Biochemist: What surface does this minibinder cover on large ribosomal subunit protein uL24?

The target sequence: MQKIRRDDEIIVIAGKDKGKRGKVLKVLADDRLVVGGINLVKRHTKPNPMSGVQGGIVEKEAPLHASNVAIFNGATNKADRVGFKVEDGKKIRVFKSTQKAVDA

The 84-residue starting binder: SPYDYSMRELLRMFIAMFEEFPEDAAFYMEILTGVSREEDLRETFVDIASDMFGSEEIGRRIIAKMSDEELEEMRRELIRWARR

Structure prediction before any mutation:
Amino acid sequence: MQKIRRDDEIIVIAGKDKGKRGKVLKVLADDRLVVGGINLVKRHTKPNPMSGVQGGIVEKEAPLHASNVAIFNGATNKADRVGFKVEDGKKIRVFKSTQKAVDA
Amino acid sequence: SPYDYSMRELLRMFIAMFEEFPEDAAFYMEILTGVSREEDLRETFVDIASDMFGSEEIGRRIIAKMSDEELEEMRRELIRWARR
């Protein structure tokens, strides 16, 4: 779980959204994530004429299990894994394929 | 402001909405039980309030009046309600 964090870019590796990329919006307990544009389900909302919201049914991201995603490495344009290394006495996240920092 | 609800009033309104729309209840309860950061809990309640009132602006205004402690209490009460 701590390998993938809020704001990481991920790619879906299994299930109905396989191949899609998204940004992690929330990290939940039990290895679940909320990812932008991924695992969309329908929700209800009230109309509000003052805000311009029509109401009715909208789509929102439902949680998905982290086993269905991998971190996306923009430098290689591929799915990758998160590793760790010690740099200047600190443990940092790295992409396993390149050993480059995940966090810029 | 016409959107000046107490924590208990808002809780009752959320329960009524969840009873009317059980799929929405299941969706939000999965997120509510899973979030750990106070910012994520607050944003989840903003989403619920926004759905109820049909406006993200109104939802944010309502939830902005709630302390972190009130949001945690609402989460506990919703979890208790869902388990009945």
């Amino acid at each position: 779980m701590q390998k993938i964090r809020r704001d990481d870019e991920i790619i879906v590796i299994a299930g109905k959204d396989k191949g899609k990329r998204g940004k992690v919006l929330k990290v939940l307990a039990d290895d679940r994530l909320v990812v932008g544009g991924i695992n969309l389900v329908k929700r209800h909302t009230k109309p509000n004429p003052m805000s311009g919201v029509q109401g009715g049914i909208v789509e929102k991201e439902a949680p998905l299990h982290a086993s269905n995603v991998a971190i996306f490495n923009g430098a290689t344009n591929k799915a990758d894994r998160v590793g760790f290394k010690v740099e200047d006495g600190k443990k940092i996240r790295v992409f396993k394929s390149t050993q480059k920092a995940v966090d810029a | 402001s016409p959107y000046d609800y107490s924590m208990r009033e808002l809780l009752r309104m959320f329960i009524a909405m969840f009873e009317e729309f059980p799929e929405d209840a299941a969706f939000y309860m999965e997120i509510l039980t899973g979030v750990s950061r106070e910012e994520d809990l607050r944003e989840t309640f903003v989403d619920i309030a926004s759905d109820m009132f049909g406006s993200e602006e109104i939802g944010r205004r309502i939830i902005a009046k709630m302390s972190d402690e009130e949001l945690e209490e609402m989460r506990r009460e919703l979890i208790r309600w869902a388990r009945r």

Structural biologist: It covers strands and neighboring loops where basic side chains surround hydrophobic ones, mainly using its second and third helices. All structures and binding effects here are a prediction model's presumably reasonable guesses, not measurements.

Biochemist: Binder Thr44, in helix 3, grazes target Lys26. Quick check on Thr44→Trp: gain, loss, or wash?

Structural biologist: A large predicted loss. No reliable bound arrangement emerges, perhaps because the indole is too bulky to fit there.

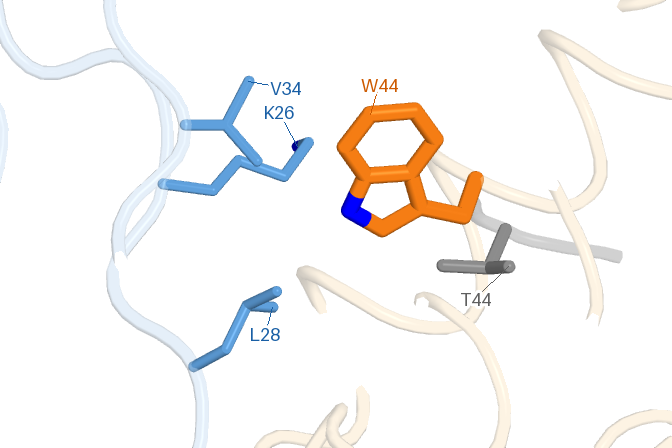
Thr44→Trp near target Lys26, Leu28 and Val34, with the old side chain gray, the new one orange and target residues blue. In every panel, a dashed line is a polar contact in that particular model; the description keeps to bonds found in a majority of the models.

Biochemist: Glu30, in binder helix 2, rests against target Pro63 and salt-bridges Arg32. How would Glu30→Arg change engagement?

Structural biologist: It sharply weakens predicted engagement. The binder has no convincing placement, probably because an attractive charge pair becomes repulsive.

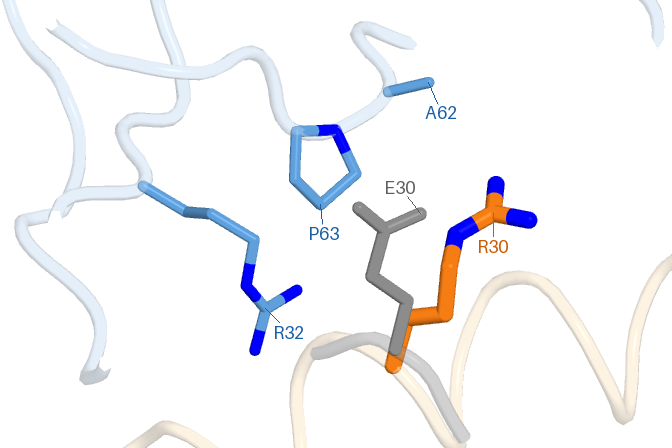
Glu30→Arg beside target Arg32, Ala62 and Pro63.

Biochemist: Binder Asp24, in helix 2, salt-bridges target Arg43 and hydrogen-bonds to His44's side chain and backbone. If we make Asp24→Asn, do we lose affinity?

Structural biologist: No, predicted affinity rises, and this becomes the parent sequence. Asn24 lies against both residues and keeps the backbone bond. Binder Asp47 replaces Asp51 as target Lys60's partner, and binder Met52 meets target Lys46, so the benefit may come from resettling the interface.

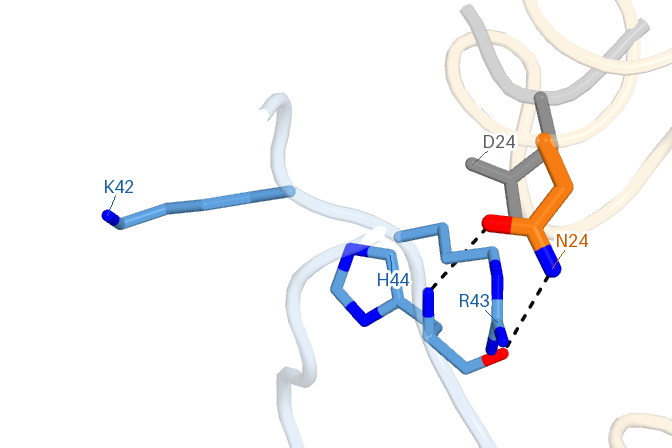
Asp24→Asn beside target Lys42, Arg43 and His44.

Biochemist: Binder loop residue Gly54 skims target Lys46, Asn48 and Val53. Is Gly54→His a gain, loss, or wash?

Structural biologist: A large computed loss. Histidine contacts target Val53 and hydrogen-bonds to Thr45, but binder Asp51, Met52 and Phe53 lose contacts with target Lys46 and Asn48. Glycine's small size or flexibility probably lets that stretch sit closely.

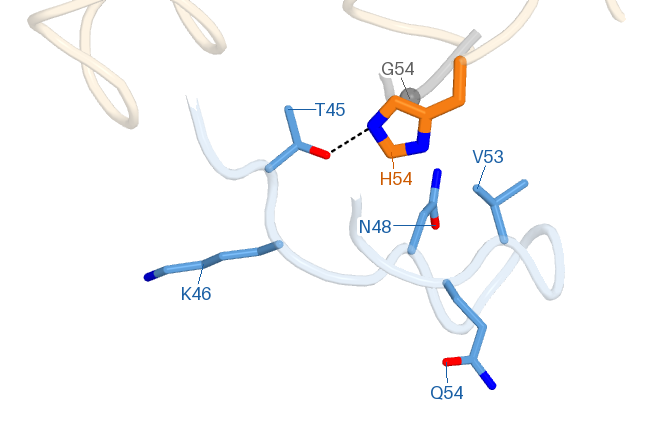
Gly54→His near target Thr45, Lys46, Asn48 and Val53.

Biochemist: Met66, in a binder loop, has no lasting target contact. How would Met66→Ile affect engagement?

Structural biologist: Predicted engagement is about unchanged, so the parent sequence stays. Isoleucine also makes no persistent contact, which may explain the tolerance.

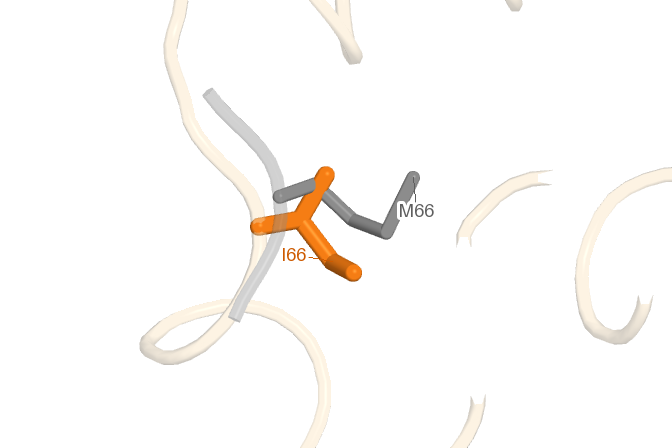
Met66→Ile, with no target residue near enough to draw.

Biochemist: Binder Asp51, in helix 3, now salt-bridges target Arg43 and shares a backbone hydrogen bond with target Lys46. Does Asp51→Gln cost affinity?

Structural biologist: Yes, predicted affinity falls. Glutamine trades those contacts for a hydrogen bond to target His44's backbone, possibly pulling this segment out of position.

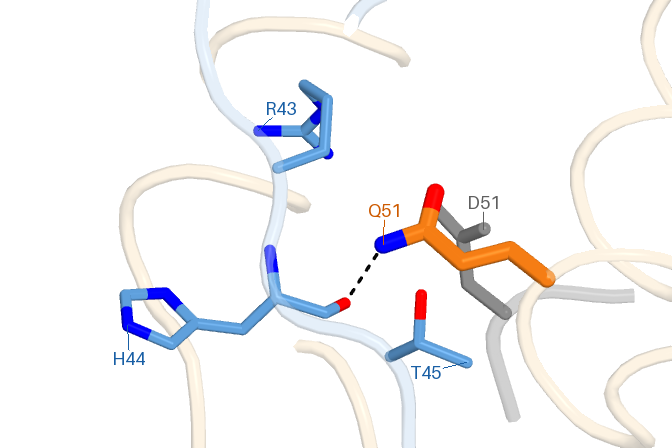
Asp51→Gln beside target Arg43, His44 and Thr45.

Biochemist: In binder helix 2, Phe27 covers target Val41, Arg43, Lys60, Glu61 and Ala62. In helix 3, Glu43 has no regular partner and Met52 touches target Lys46. Phe27→Met/Glu43→Asp/Met52→Ala: gain, loss, or wash?

Structural biologist: A predicted gain, and all three enter the parent sequence. Met27 retains target Val41, Lys60 and Ala62, Asp43 salt-bridges target Lys26, and Ala52 only brushes target Lys46. Flexible packing or the new charge pair could help, but no single change can be credited.

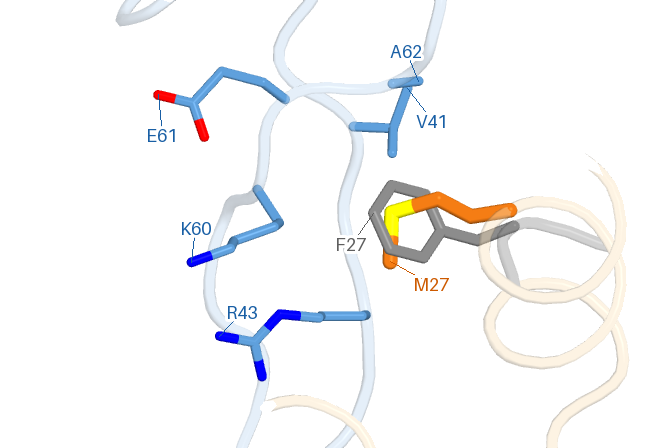
Phe27→Met among target Val41, Arg43, Lys60, Glu61 and Ala62.

Biochemist: Binder loop residue Arg37 leans on target Arg6, positive against positive. What would Arg37→Asn do to engagement?

Structural biologist: It weakens modelled engagement. Asparagine hardly reaches Arg6, so the long side chain may contribute more than the repulsion costs.

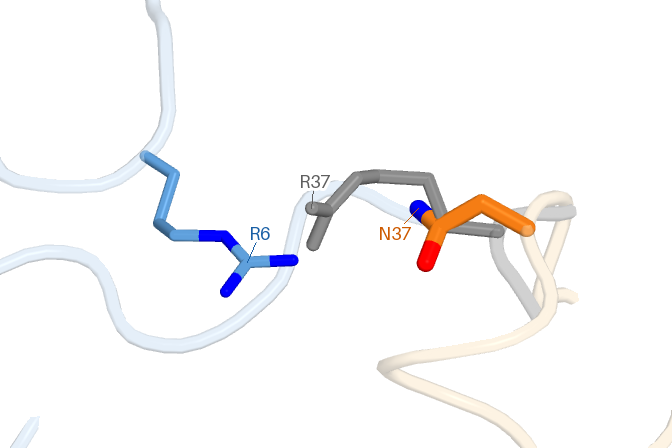
Arg37→Asn beside target Arg6.

Biochemist: Ala26, in binder helix 2, makes no consistent target contact. If we make Ala26→Pro, do we lose affinity?

Structural biologist: No, we are predicted to gain it, and proline joins the parent sequence. It also stays off the target, but binder Ile31 gains target Leu28 and Val34, and binder Tyr28 hydrogen-bonds to target Arg43. Proline near the helix's start may adjust how it sits.

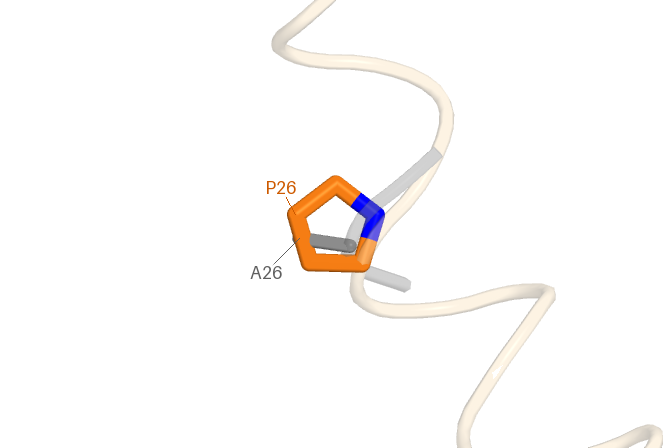
Ala26→Pro, with no target residue close enough to show.

Biochemist: Binder Arg37 still sits near target Arg6. Quick check on Arg37→Ser: gain, loss, or wash?

Structural biologist: A predicted loss. Serine scarcely meets Arg6, and although binder Glu39 now salt-bridges that arginine, binder Val35 leaves target Leu28. Shortening the side chain may shift the loop.

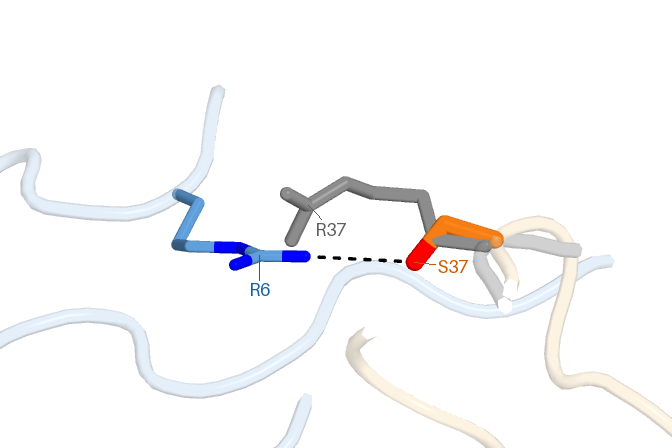
Arg37→Ser beside target Arg6.

Biochemist: Binder Asp51 still holds target Arg43 and the Lys46 backbone. How would Asp51→Asn change engagement?

Structural biologist: It weakens computed engagement. Asparagine keeps the Lys46 bond and touches target Thr45, but leaves Arg43. Like glutamine, it bonds to target His44's backbone, suggesting that amides favor a less useful arrangement.

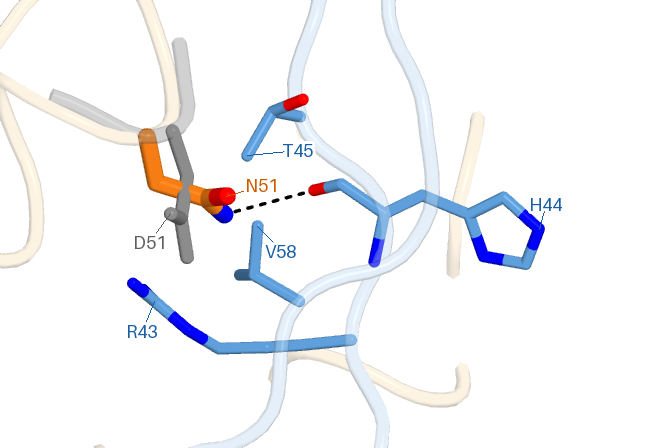
Asp51→Asn near target Arg43, His44, Thr45 and Val58.

Biochemist: Asp40, in binder helix 3, salt-bridges target Arg6 and lies against Lys26. Do we lose affinity with Asp40→Glu?

Structural biologist: Yes, expected affinity falls. Glutamate keeps both contacts, while binder Asp43 loses its packing against target Lys26. The extra length may disturb that neighbor, though the contacts explain little.

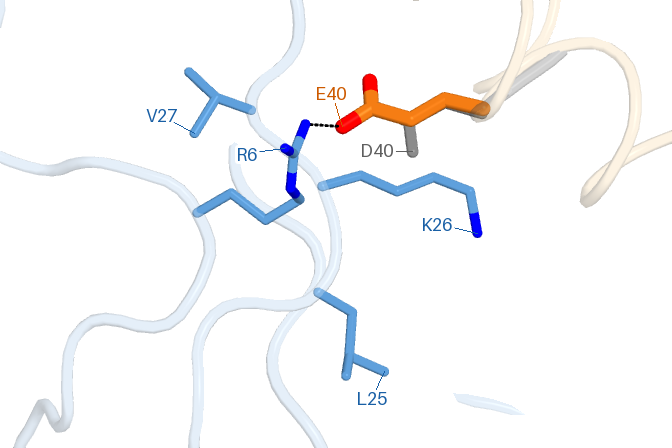
Asp40→Glu near target Arg6, Leu25, Lys26 and Val27.

Biochemist: Binder Met27 touches target Val41, Arg43, Lys60 and Ala62; its helix neighbor Ile31 touches target Leu28, Val34 and Pro63; and binder Asp43 pairs with target Lys26. Met27→Gly/Ile31→Val/Asp43→Arg: gain, loss, or wash?

Structural biologist: A large predicted loss. This design yields no dependable complex. Reduced hydrophobic packing, a floppier helix and repulsion from Lys26 could all contribute.

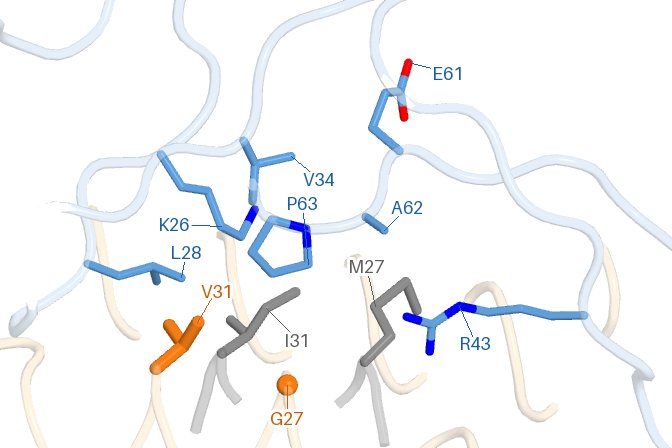
Met27→Gly/Ile31→Val near target Leu28, Val34, Arg43, Ala62 and Pro63.

Biochemist: Binder loop residue Phe21 rests on target His44 and Lys46. How would Phe21→Tyr alter engagement?

Structural biologist: It leaves predicted engagement about the same, and phenylalanine stays. Tyrosine keeps both contacts, so its hydroxyl apparently adds little.

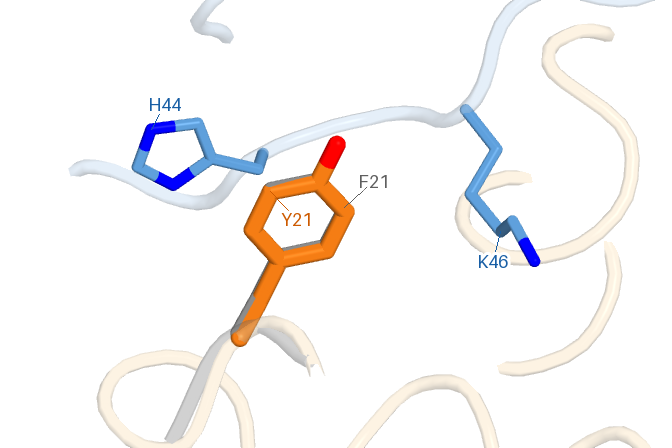
Phe21→Tyr beside target His44 and Lys46.

Biochemist: Binder Asp40 still pairs with target Arg6 and touches Lys26. If we make Asp40→Lys, do we lose affinity?

Structural biologist: Yes, predicted affinity falls steeply. The binder's placement becomes uncertain, plausibly because a longer, positive side chain faces two basic residues.

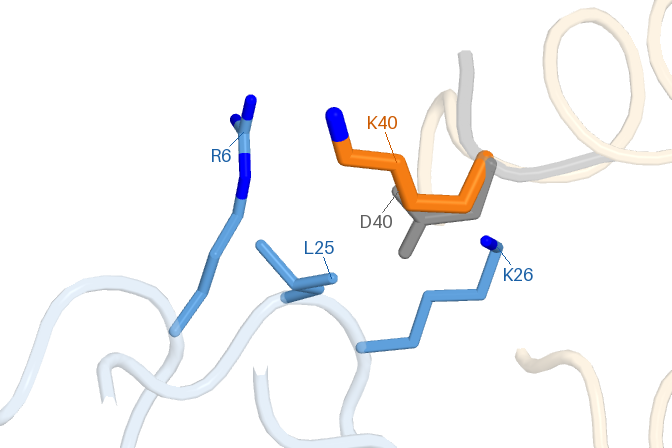
Asp40→Lys near target Arg6, Leu25 and Lys26.

Biochemist: What about binder Asp51→Ala, given aspartate's salt bridge to target Arg43 and backbone bond to Lys46: gain, loss, or wash?

Structural biologist: A predicted gain, carried into the parent sequence. Alanine keeps the backbone bond and, unlike either amide, stays against Arg43. Binder Asp47 now salt-bridges and hydrogen-bonds to that arginine, while binder Tyr28 loses its hydrogen bond there. A small side chain probably makes room for Asp47 to take over.

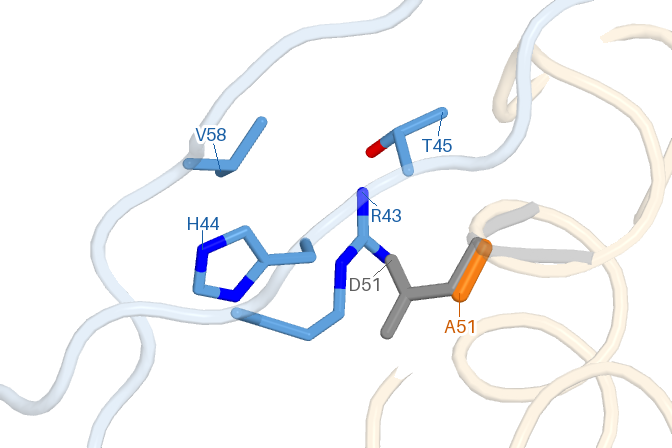
Asp51→Ala near target Arg43, His44, Thr45 and Val58.

Biochemist: Glu20, in binder helix 1, salt-bridges target Lys46; binder Ile31 contacts target Leu28, Val34 and Pro63; and binder Arg37 neighbors target Arg6. How would Glu20→Tyr/Ile31→Tyr/Arg37→Trp change engagement?

Structural biologist: It greatly weakens predicted engagement. Tyr20 merely grazes Lys46, and Trp37 finds no stable partner. Tyr31 leaves target Leu28, reaching Lys60 and the Glu61 backbone. The lost salt bridge and added bulk are plausible causes, but their effects cannot be separated.

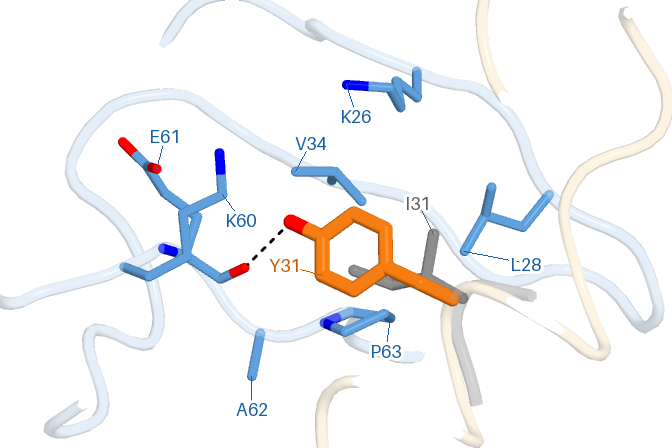
Ile31→Tyr among target Leu28, Val34, Lys60, Glu61 and Pro63.

Biochemist: Which design comes out best overall?

Structural biologist: The one carrying Asp24→Asn/Ala26→Pro/Phe27→Met/Glu43→Asp/Asp51→Ala/Met52→Ala. It is predicted to bind far better than the start, with a confidently modelled interface.

Its sequence: SPYDYSMRELLRMFIAMFEEFPENAPMYMEILTGVSREEDLRDTFVDIASAAFGSEEIGRRIIAKMSDEELEEMRRELIRWARR

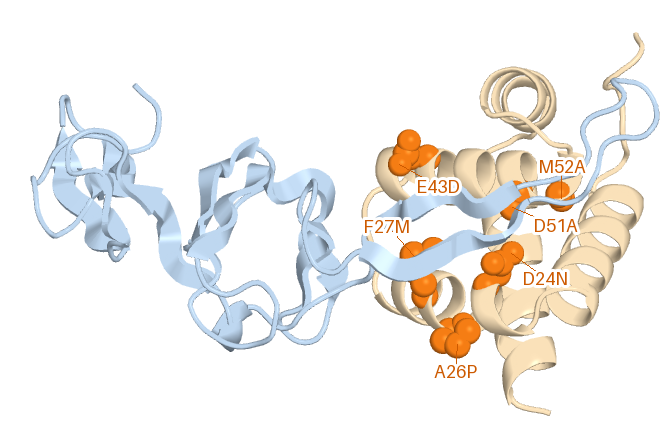
The whole final complex, with the target pale blue, the binder pale orange and side chains that differ from the start as orange spheres.

Biochemist: So what does this target want from a binder?

Structural biologist: The predictions favor a hydrophobic center on helix 2, with Met27 over target Val41 and Ala62, and Ile31 against target Leu28, Val34 and Pro63. Around it they favor acids facing basic residues: binder Glu20, Glu30 and Asp43 pair with target Lys46, Arg32 and Lys26, respectively, and binder Asp47 with target Arg43 and Lys60. At binder position 40, aspartate is preferred even to glutamate.

Some sites fare better neutral, with asparagine at binder position 24 and alanine at 51, both preserving hydrogen bonds to the target's backbone. The predictions also favor keeping binder Pro26, Arg37 and Gly54, and accept phenylalanine or tyrosine at 21. They argue against positive charge at binder positions 30 and 40, bulky rings at 44 and 54, short polar side chains at 37, and amides at 51.